Nanobody recognition of a DUF493 domain

An aspartate projects from a helix of the DUF493 domain-containing protein from Deferribacterales, a turn away from a patch of alanine, valine and methionine. This surface is the target. All structures and binding effects described here are model predictions, and experiments might show otherwise.

Target sequence: MEYPARFTYKMMGDDTESFRDSVNAVFVMKEVLETQERKSSSGKYVSISVTVDVEDYRELRSIYEMISQIEGLKYHL

Starting nanobody: DVQLQESGGGSVQAGGSLTLSCTASGLTSRNVVLGWYRQAPGKERELIATIFSNGLAQYKDSVQGRFIITRDNTGDNTKSTVTLQMNRLKPEDTAVYYCNTVRSSREPDTWGQGTRVTVSS

Structure prediction before any mutation:
Amino acid sequence: MEYPARFTYKMMGDDTESFRDSVNAVFVMKEVLETQERKSSSGKYVSISVTVDVEDYRELRSIYEMISQIEGLKYHL
Amino acid sequence: DVQLQESGGGSVQAGGSLTLSCTASGLTSRNVVLGWYRQAPGKERELIATIFSNGLAQYKDSVQGRFIITRDNTGDNTKSTVTLQMNRLKPEDTAVYYCNTVRSSREPDTWGQGTRVTVSS
């Protein structure tokens, strides 16, 4: 993959303010290009997609590591 | 209620170093993201560094490579100690420094007294 690259992180977790705050904290220091939210049909979960430019593979991995620490996370791509 | 106590500020000449410390108590969990903010004279408070419970950190470009945030979660789940090692200080780093939780959708409601850092040229 050539860098810088535009990448979209997709995270699914509990539909709570705490989960949203945790997602926001991962990206607080980056310029966020796009954010999308989609609630699950049950209403229990939310999918949040965040698009940013990543400078290199190290940054791409670092963001994934931060995402993995999010309380309430069920799934991420 | 979250309680914050900052320390370690002082006066240094440009090029010098300082280490700031913060005791955060009353936290809802050890997994909350913590950070350092600063407020220069006549300016709004700005977030300059964040740290996750596992020690991963993010920095504003203006301090990247010069400041190091670290975190110690020893003790109970409601307390953390956060440290900011500041190196190669510049006059524009002059500010009152605060620690707090990080919630990008809104600022925290409660703040400590902060700790003053003055960098002279």

Residues are numbered sequentially along each chain. Initially, nanobody Arg103 and Ser105 engage that aspartate, target Asp21, while the second binding loop (CDR2) lies against target Val26, Met66 and Gln69. Each trial alters the baseline, the best design so far. Swapped residues always belong to the nanobody, and the partners they touch belong to the target.

Trial 1. Asparagine goes in place of Val32, which has no steady contact in CDR1, and histidine in place of Ser104, which rests on Asn24 and Val28 from CDR3. Predicted binding is essentially unchanged, and the baseline stands. His104 hydrogen-bonds to Glu17 and Asp21 and lies against Arg20 and Asn24, while Asn32 finds no partner. The added bonds bring no net gain in this pairing.

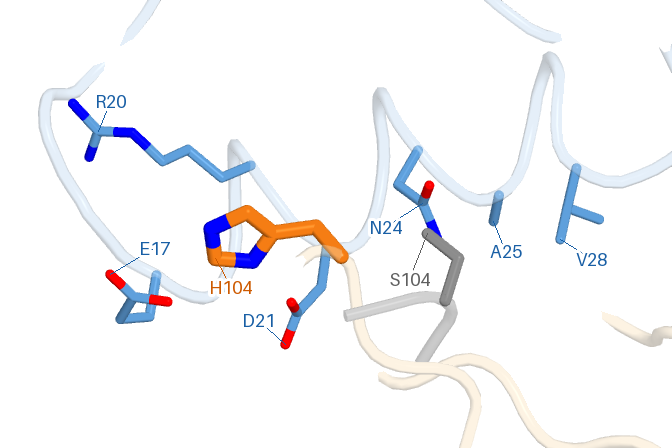
Histidine in place of Ser104 beside target Glu17, Arg20, Asp21 and Asn24, with the old side chain gray, the new one orange and the target blue. The close-ups each come from a single predicted structure, whose polar contacts are dashed; the text counts only contacts that most of the models share.

Trial 2. Leucine is tried in place of Tyr59, which grazes Met29, with lysine in place of Ser105, a hydrogen-bond partner of Asp21. The predicted effect is neutral, and neither is kept. Leu59 still grazes Met29, and Lys105 forms a salt bridge with Glu17, perhaps merely trading one polar contact for another.

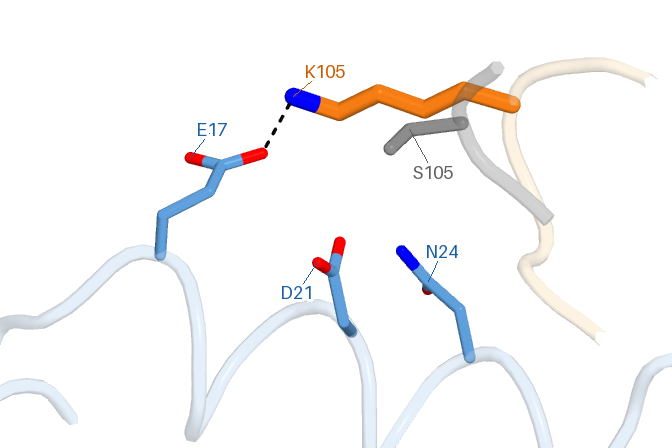
Lysine in place of Ser105, with target Glu17, Asp21 and Asn24.

Trial 3. Histidine in place of Ser104, which touches Asn24 and Val28, now accompanies leucine in place of Val102, a CDR3 residue that hardly reaches Ala25. Predicted binding is improved, and both enter the baseline. His104 again bonds to Glu17 and Asp21, while Leu102 covers Ala25 and Val28. The longer hydrophobic side chain may supply the Val28 contact given up at position 104, although leucine is never tested alone.

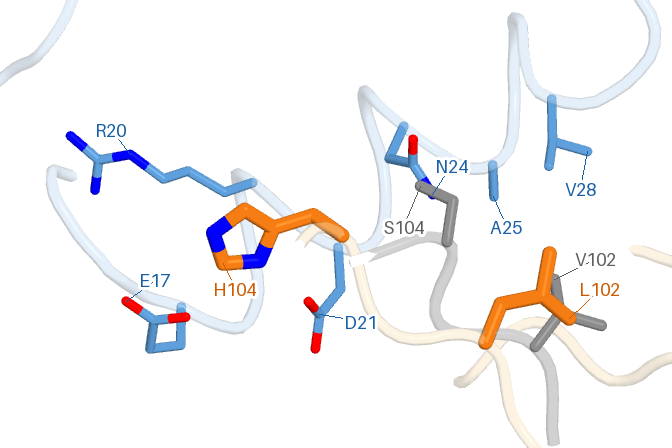
Leucine in place of Val102 and histidine in place of Ser104, along the target helix from Glu17 to Val28.

Trial 4. The only swap is lysine in place of Gln58, a CDR2 residue that hydrogen-bonds to the Val26 backbone and leans on Met66. It is predicted to weaken binding and is discarded. Lysine keeps both interactions, so the contacts do not explain the loss. A charge may be costly in these largely nonpolar surroundings.

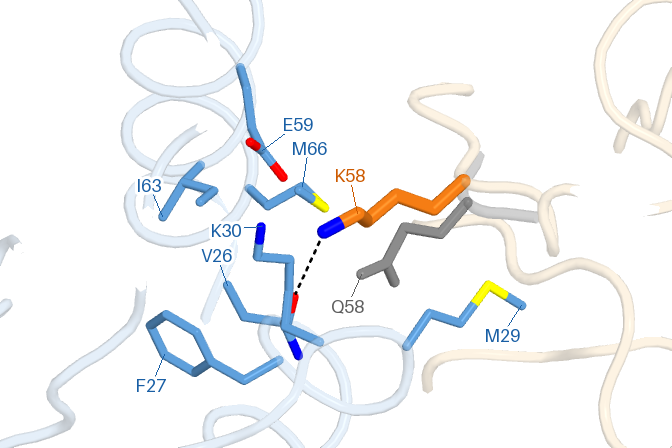
Lysine in place of Gln58, near target Val26, Met29, Lys30 and Met66.

Trial 5. Tyrosine goes in place of Ser29, which hydrogen-bonds to Glu71 from CDR1, and leucine in place of Phe52, which covers Ala25, Val26 and Met66 from CDR2. By the model, this design is more likely to bind, and it becomes the baseline. Tyr29 has no steady partner, but Leu52 settles against Ser22. Nanobody Val33 now meets Asp21, and nanobody Asn54 bonds to the Gln69 backbone. Removing the bulky ring may let the loops seat differently, but the credit belongs to the pair.

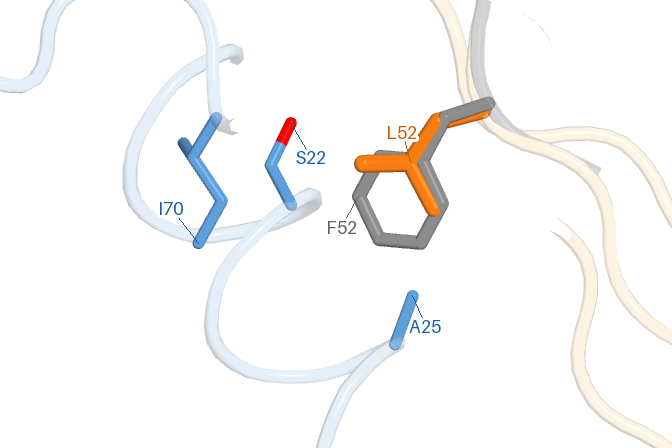
Leucine in place of Phe52 near target Ser22, Ala25 and Ile70, with the old binder laid onto the new pose.

Trial 6. Serine is put in place of Asn31, now hydrogen-bonded to Ser18 from CDR1, and glycine in place of His104, which contacts Glu17, Arg20, Asp21 and Asn24. The predicted effect is strongly negative, and the baseline is retained. Ser31 preserves the Ser18 bond, whereas Gly104 only brushes Asp21 and Asn24. Losing the histidine ring is the likelier cause, though it is not isolated.

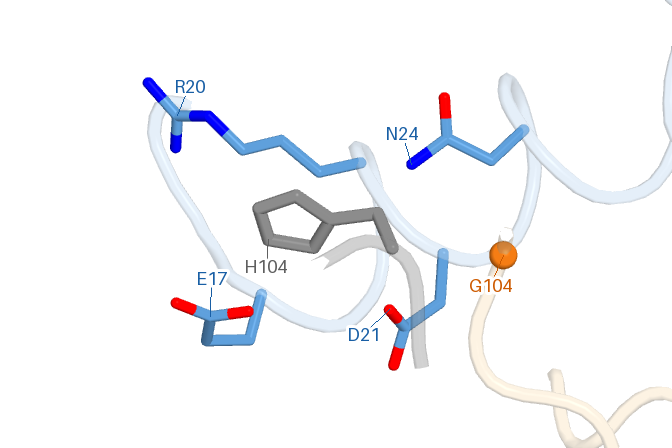
Glycine in place of His104, facing target Glu17, Arg20, Asp21 and Asn24.

Trial 7. This trial combines leucine in place of Asn54, the partner of the Gln69 backbone, with valine in place of Arg103, which forms salt bridges with Glu17 and Asp21. Predicted binding is greatly reduced, so both are dropped. Leu54 rests on Gln69 without the hydrogen bond, Val103 scarcely reaches the acids, and nanobody His104 loses its Glu17 bond. Nonpolar side chains probably serve these polar partners poorly.

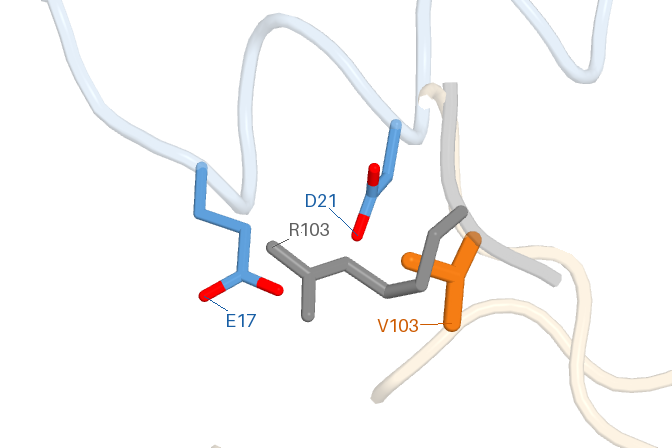
Valine in place of Arg103, with target Glu17 and Asp21.

Trial 8. Valine goes in place of Leu56, which lies on Met66 and Gln69 from CDR2, and phenylalanine in place of Leu102, which covers Ala25 and Val28. The pair is predicted to weaken binding and is set aside. Val56 keeps the same partners and Phe102 adds Asn24, but nanobody His104 no longer presses against Glu17. The larger ring may disturb its neighbor, or the shorter valine may fit less snugly.

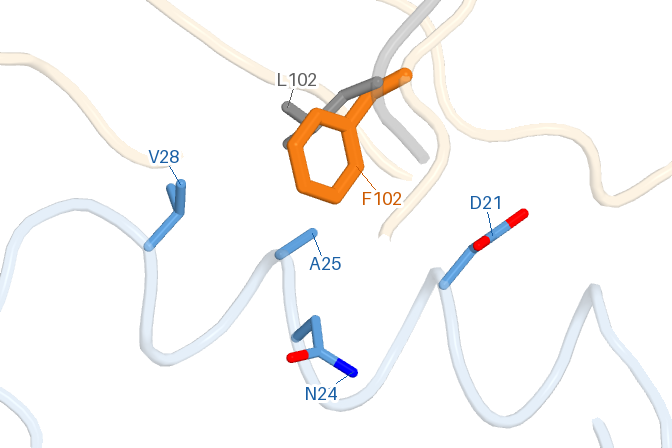
Phenylalanine in place of Leu102, beside target Asn24, Ala25 and Val28.

Trial 9. Valine in place of Gln58 is tested alone, where glutamine bonds to the Val26 backbone and touches Val26 and Met66. The predicted effect is positive, and Val58 joins the baseline. It makes only light contact with Ala25, Val26, Met29 and Met66, so added packing cannot explain the gain. A small nonpolar group may be easier to accommodate here than a long polar one, even at the price of a hydrogen bond.

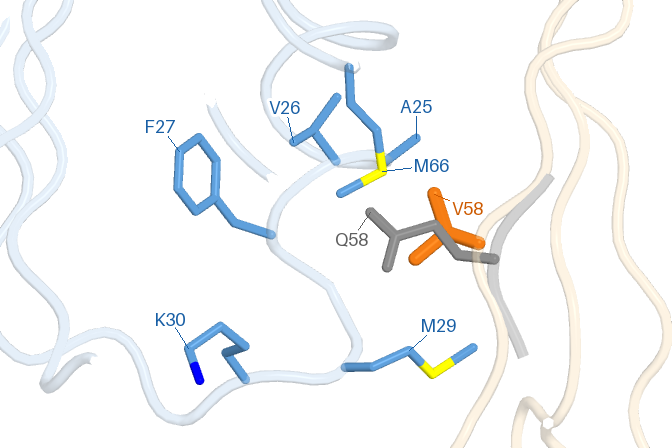
Valine in place of Gln58, among target Ala25, Val26, Met29 and Met66.

Trial 10. Isoleucine is tried in place of Asn31, by now only skimming Ser18 and Glu71, with phenylalanine in place of Leu56, which lies on Met66 and Gln69. The model makes this design far less likely to bind, and it is not kept. Ile31 has no steady contact, and Phe56 gains no new partner. Nanobody Tyr29 also loses a hydrogen bond to Asp21 that it makes in the current baseline, suggesting a shift in CDR1.

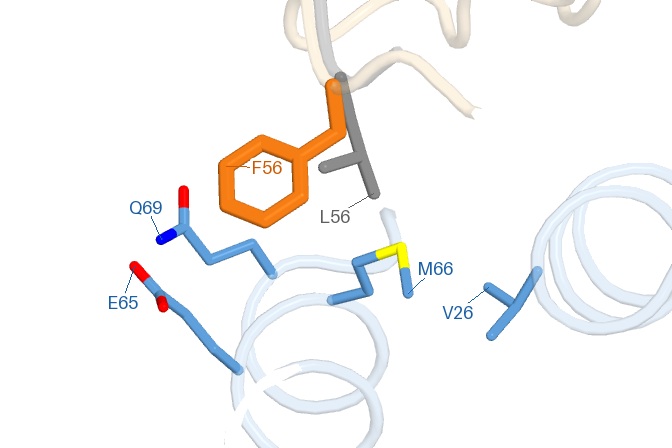
Phenylalanine in place of Leu56, near target Val26, Met66 and Gln69.

Trial 11. Leucine goes in place of Asn31, at the fringe of Ser18 and Glu71, and arginine in place of Asn54, which bonds to the Gln69 backbone. Predicted binding is reduced, leaving the baseline as it was. Leu31 grazes Glu71, and Arg54 lies against that glutamate without forming a salt bridge. Opposite charges in proximity apparently do not ensure a useful interaction.

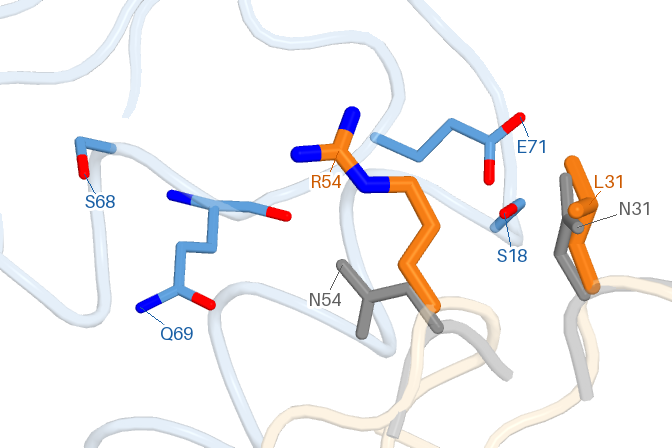
Leucine in place of Asn31 and arginine in place of Asn54, with target Ser18, Gln69 and Glu71.

Trial 12. Proline in place of Val33, which touches Asp21 from CDR1, is paired with serine in place of Asn54, the Gln69 backbone partner. Predicted binding stays about level, and neither is adopted. Ser54 hardly reaches Gln69, but Pro33 adds contact with Ala25 and nanobody Asn31 bonds to Glu71. Either the Gln69 bond is dispensable or these gains offset it.

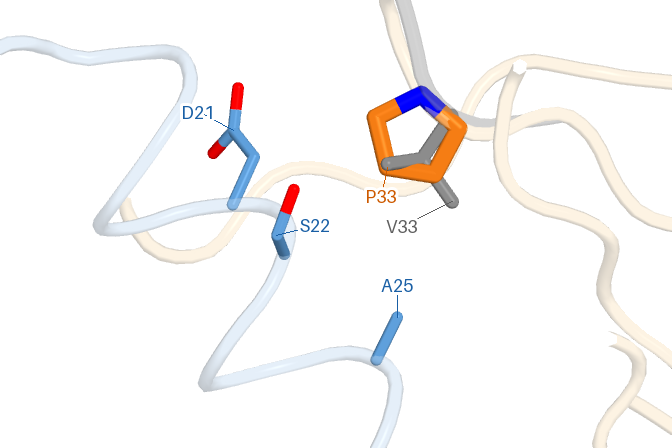
Proline in place of Val33, beside target Asp21, Ser22 and Ala25.

Trial 13. Leucine is put in place of both Asn31, lightly touching Ser18 and Glu71, and His104, which spans Glu17, Arg20, Asp21 and Asn24. The swaps are predicted to weaken binding sharply and are abandoned. Leu31 rests on Ser18. Leu104 keeps the contacts with Arg20 and Asn24 and the backbone bond to Asp21, but cannot hydrogen-bond to Glu17. Bulk alone seems insufficient here, although Leu31 may share the blame.

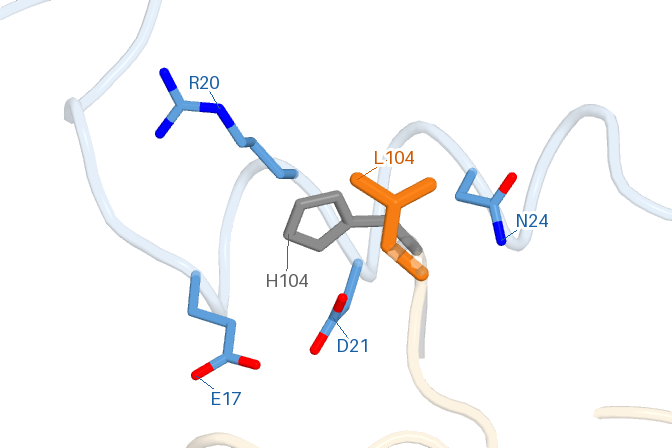
Leucine in place of His104, with target Glu17, Arg20, Asp21 and Asn24.

Trial 14. Leucine goes in place of Val58, which skims Ala25, Val26, Met29 and Met66, and phenylalanine in place of Leu102, on Ala25 and Val28. The predicted effect is markedly negative, and the baseline holds. Leu58 sits more firmly on Ala25, Val26 and Met66, while Phe102 exchanges Val28 for Asn24. As in trial 8, nanobody His104 loses its packing against Glu17. Enlarging both side chains may crowd the helix.

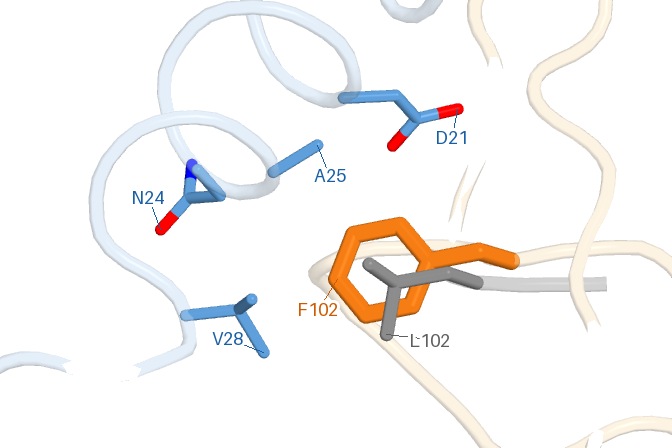
Phenylalanine in place of Leu102, near target Asp21, Asn24, Ala25 and Val28.

Trial 15. Phenylalanine in place of Leu56, on Met66 and Gln69, is combined with isoleucine in place of Leu102, on Ala25 and Val28. This design is much less likely to bind, by the model, and is discarded. Phe56 keeps the same partners, but Ile102 leaves the hydrophobic patch and only brushes Asp21 and Asn24. Branching closer to the backbone may deny it leucine's reach, though Phe56 could also contribute.

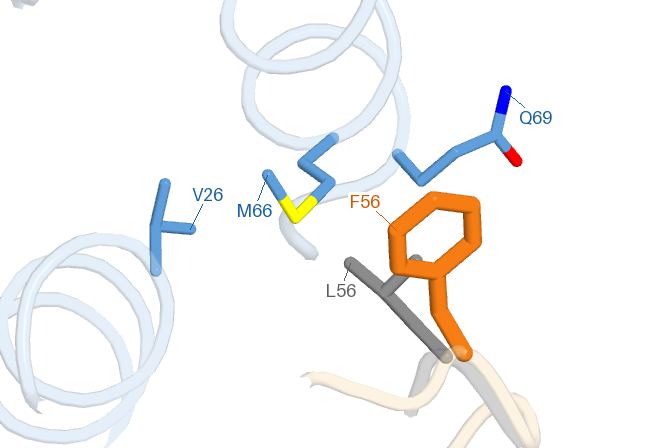
Phenylalanine in place of Leu56, with target Val26, Met66 and Gln69.

Trial 16. The swaps of trial 6 return on the present baseline: serine in place of Asn31, near Ser18 and Glu71, and glycine in place of His104, on Glu17, Arg20, Asp21 and Asn24. Predicted binding is again greatly reduced, and neither is retained. Ser31 has no steady partner, and Gly104 keeps only its backbone bond to Asp21. Nanobody Leu102 also loses Ala25 and Val28, suggesting that histidine helps hold CDR3 against the helix.

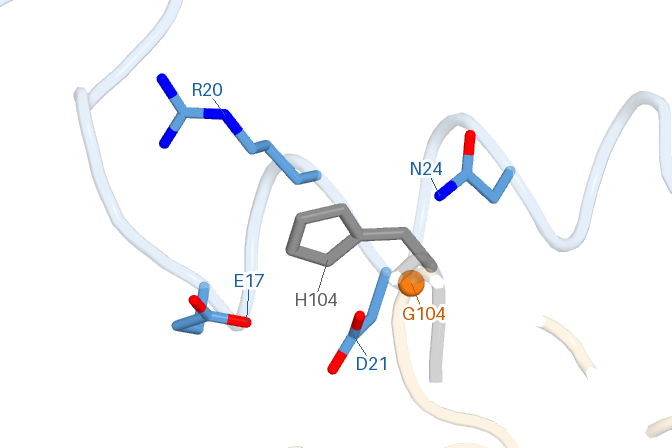
Glycine in place of His104, opposite target Glu17, Arg20, Asp21 and Asn24.

The best design is the baseline from trial 9, which carries Tyr29, Leu52, Val58, Leu102 and His104. Its predicted binding is greatly improved over the start, and its interface is modelled with confidence.

Final nanobody: DVQLQESGGGSVQAGGSLTLSCTASGLTYRNVVLGWYRQAPGKERELIATILSNGLAVYKDSVQGRFIITRDNTGDNTKSTVTLQMNRLKPEDTAVYYCNTLRHSREPDTWGQGTRVTVSS

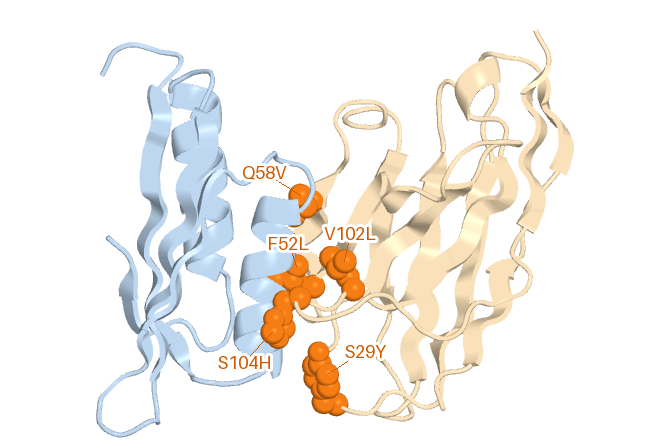
The whole final complex, with the target pale blue, the nanobody pale orange and side chains that differ from the start as orange spheres.

The predictions favor a binder that matches both the polar and the nonpolar stretches of this site. Opposite target Glu17, Arg20, Asp21 and Asn24, they favor histidine at nanobody position 104, which can both pack and hydrogen-bond, with Arg103 retained beside it. Target Ala25 and Val28 suit leucine at position 102, and the surface around target Val26 and Met66 suits a small nonpolar valine at 58. Elsewhere in the nanobody, Leu52 on Ser22, Leu56 on Met66 and Gln69, Tyr29 and Val33 at Asp21, Asn54 at the Gln69 backbone, and framework Leu47 and Lys60 at Met29 complete the interface.

The clearest thing to avoid is lysine at 58. On the less certain evidence of paired swaps, the predictions also disfavor glycine or leucine at 104, valine at 103, phenylalanine at 56 or 102, isoleucine at 102, and large hydrophobic residues at 31.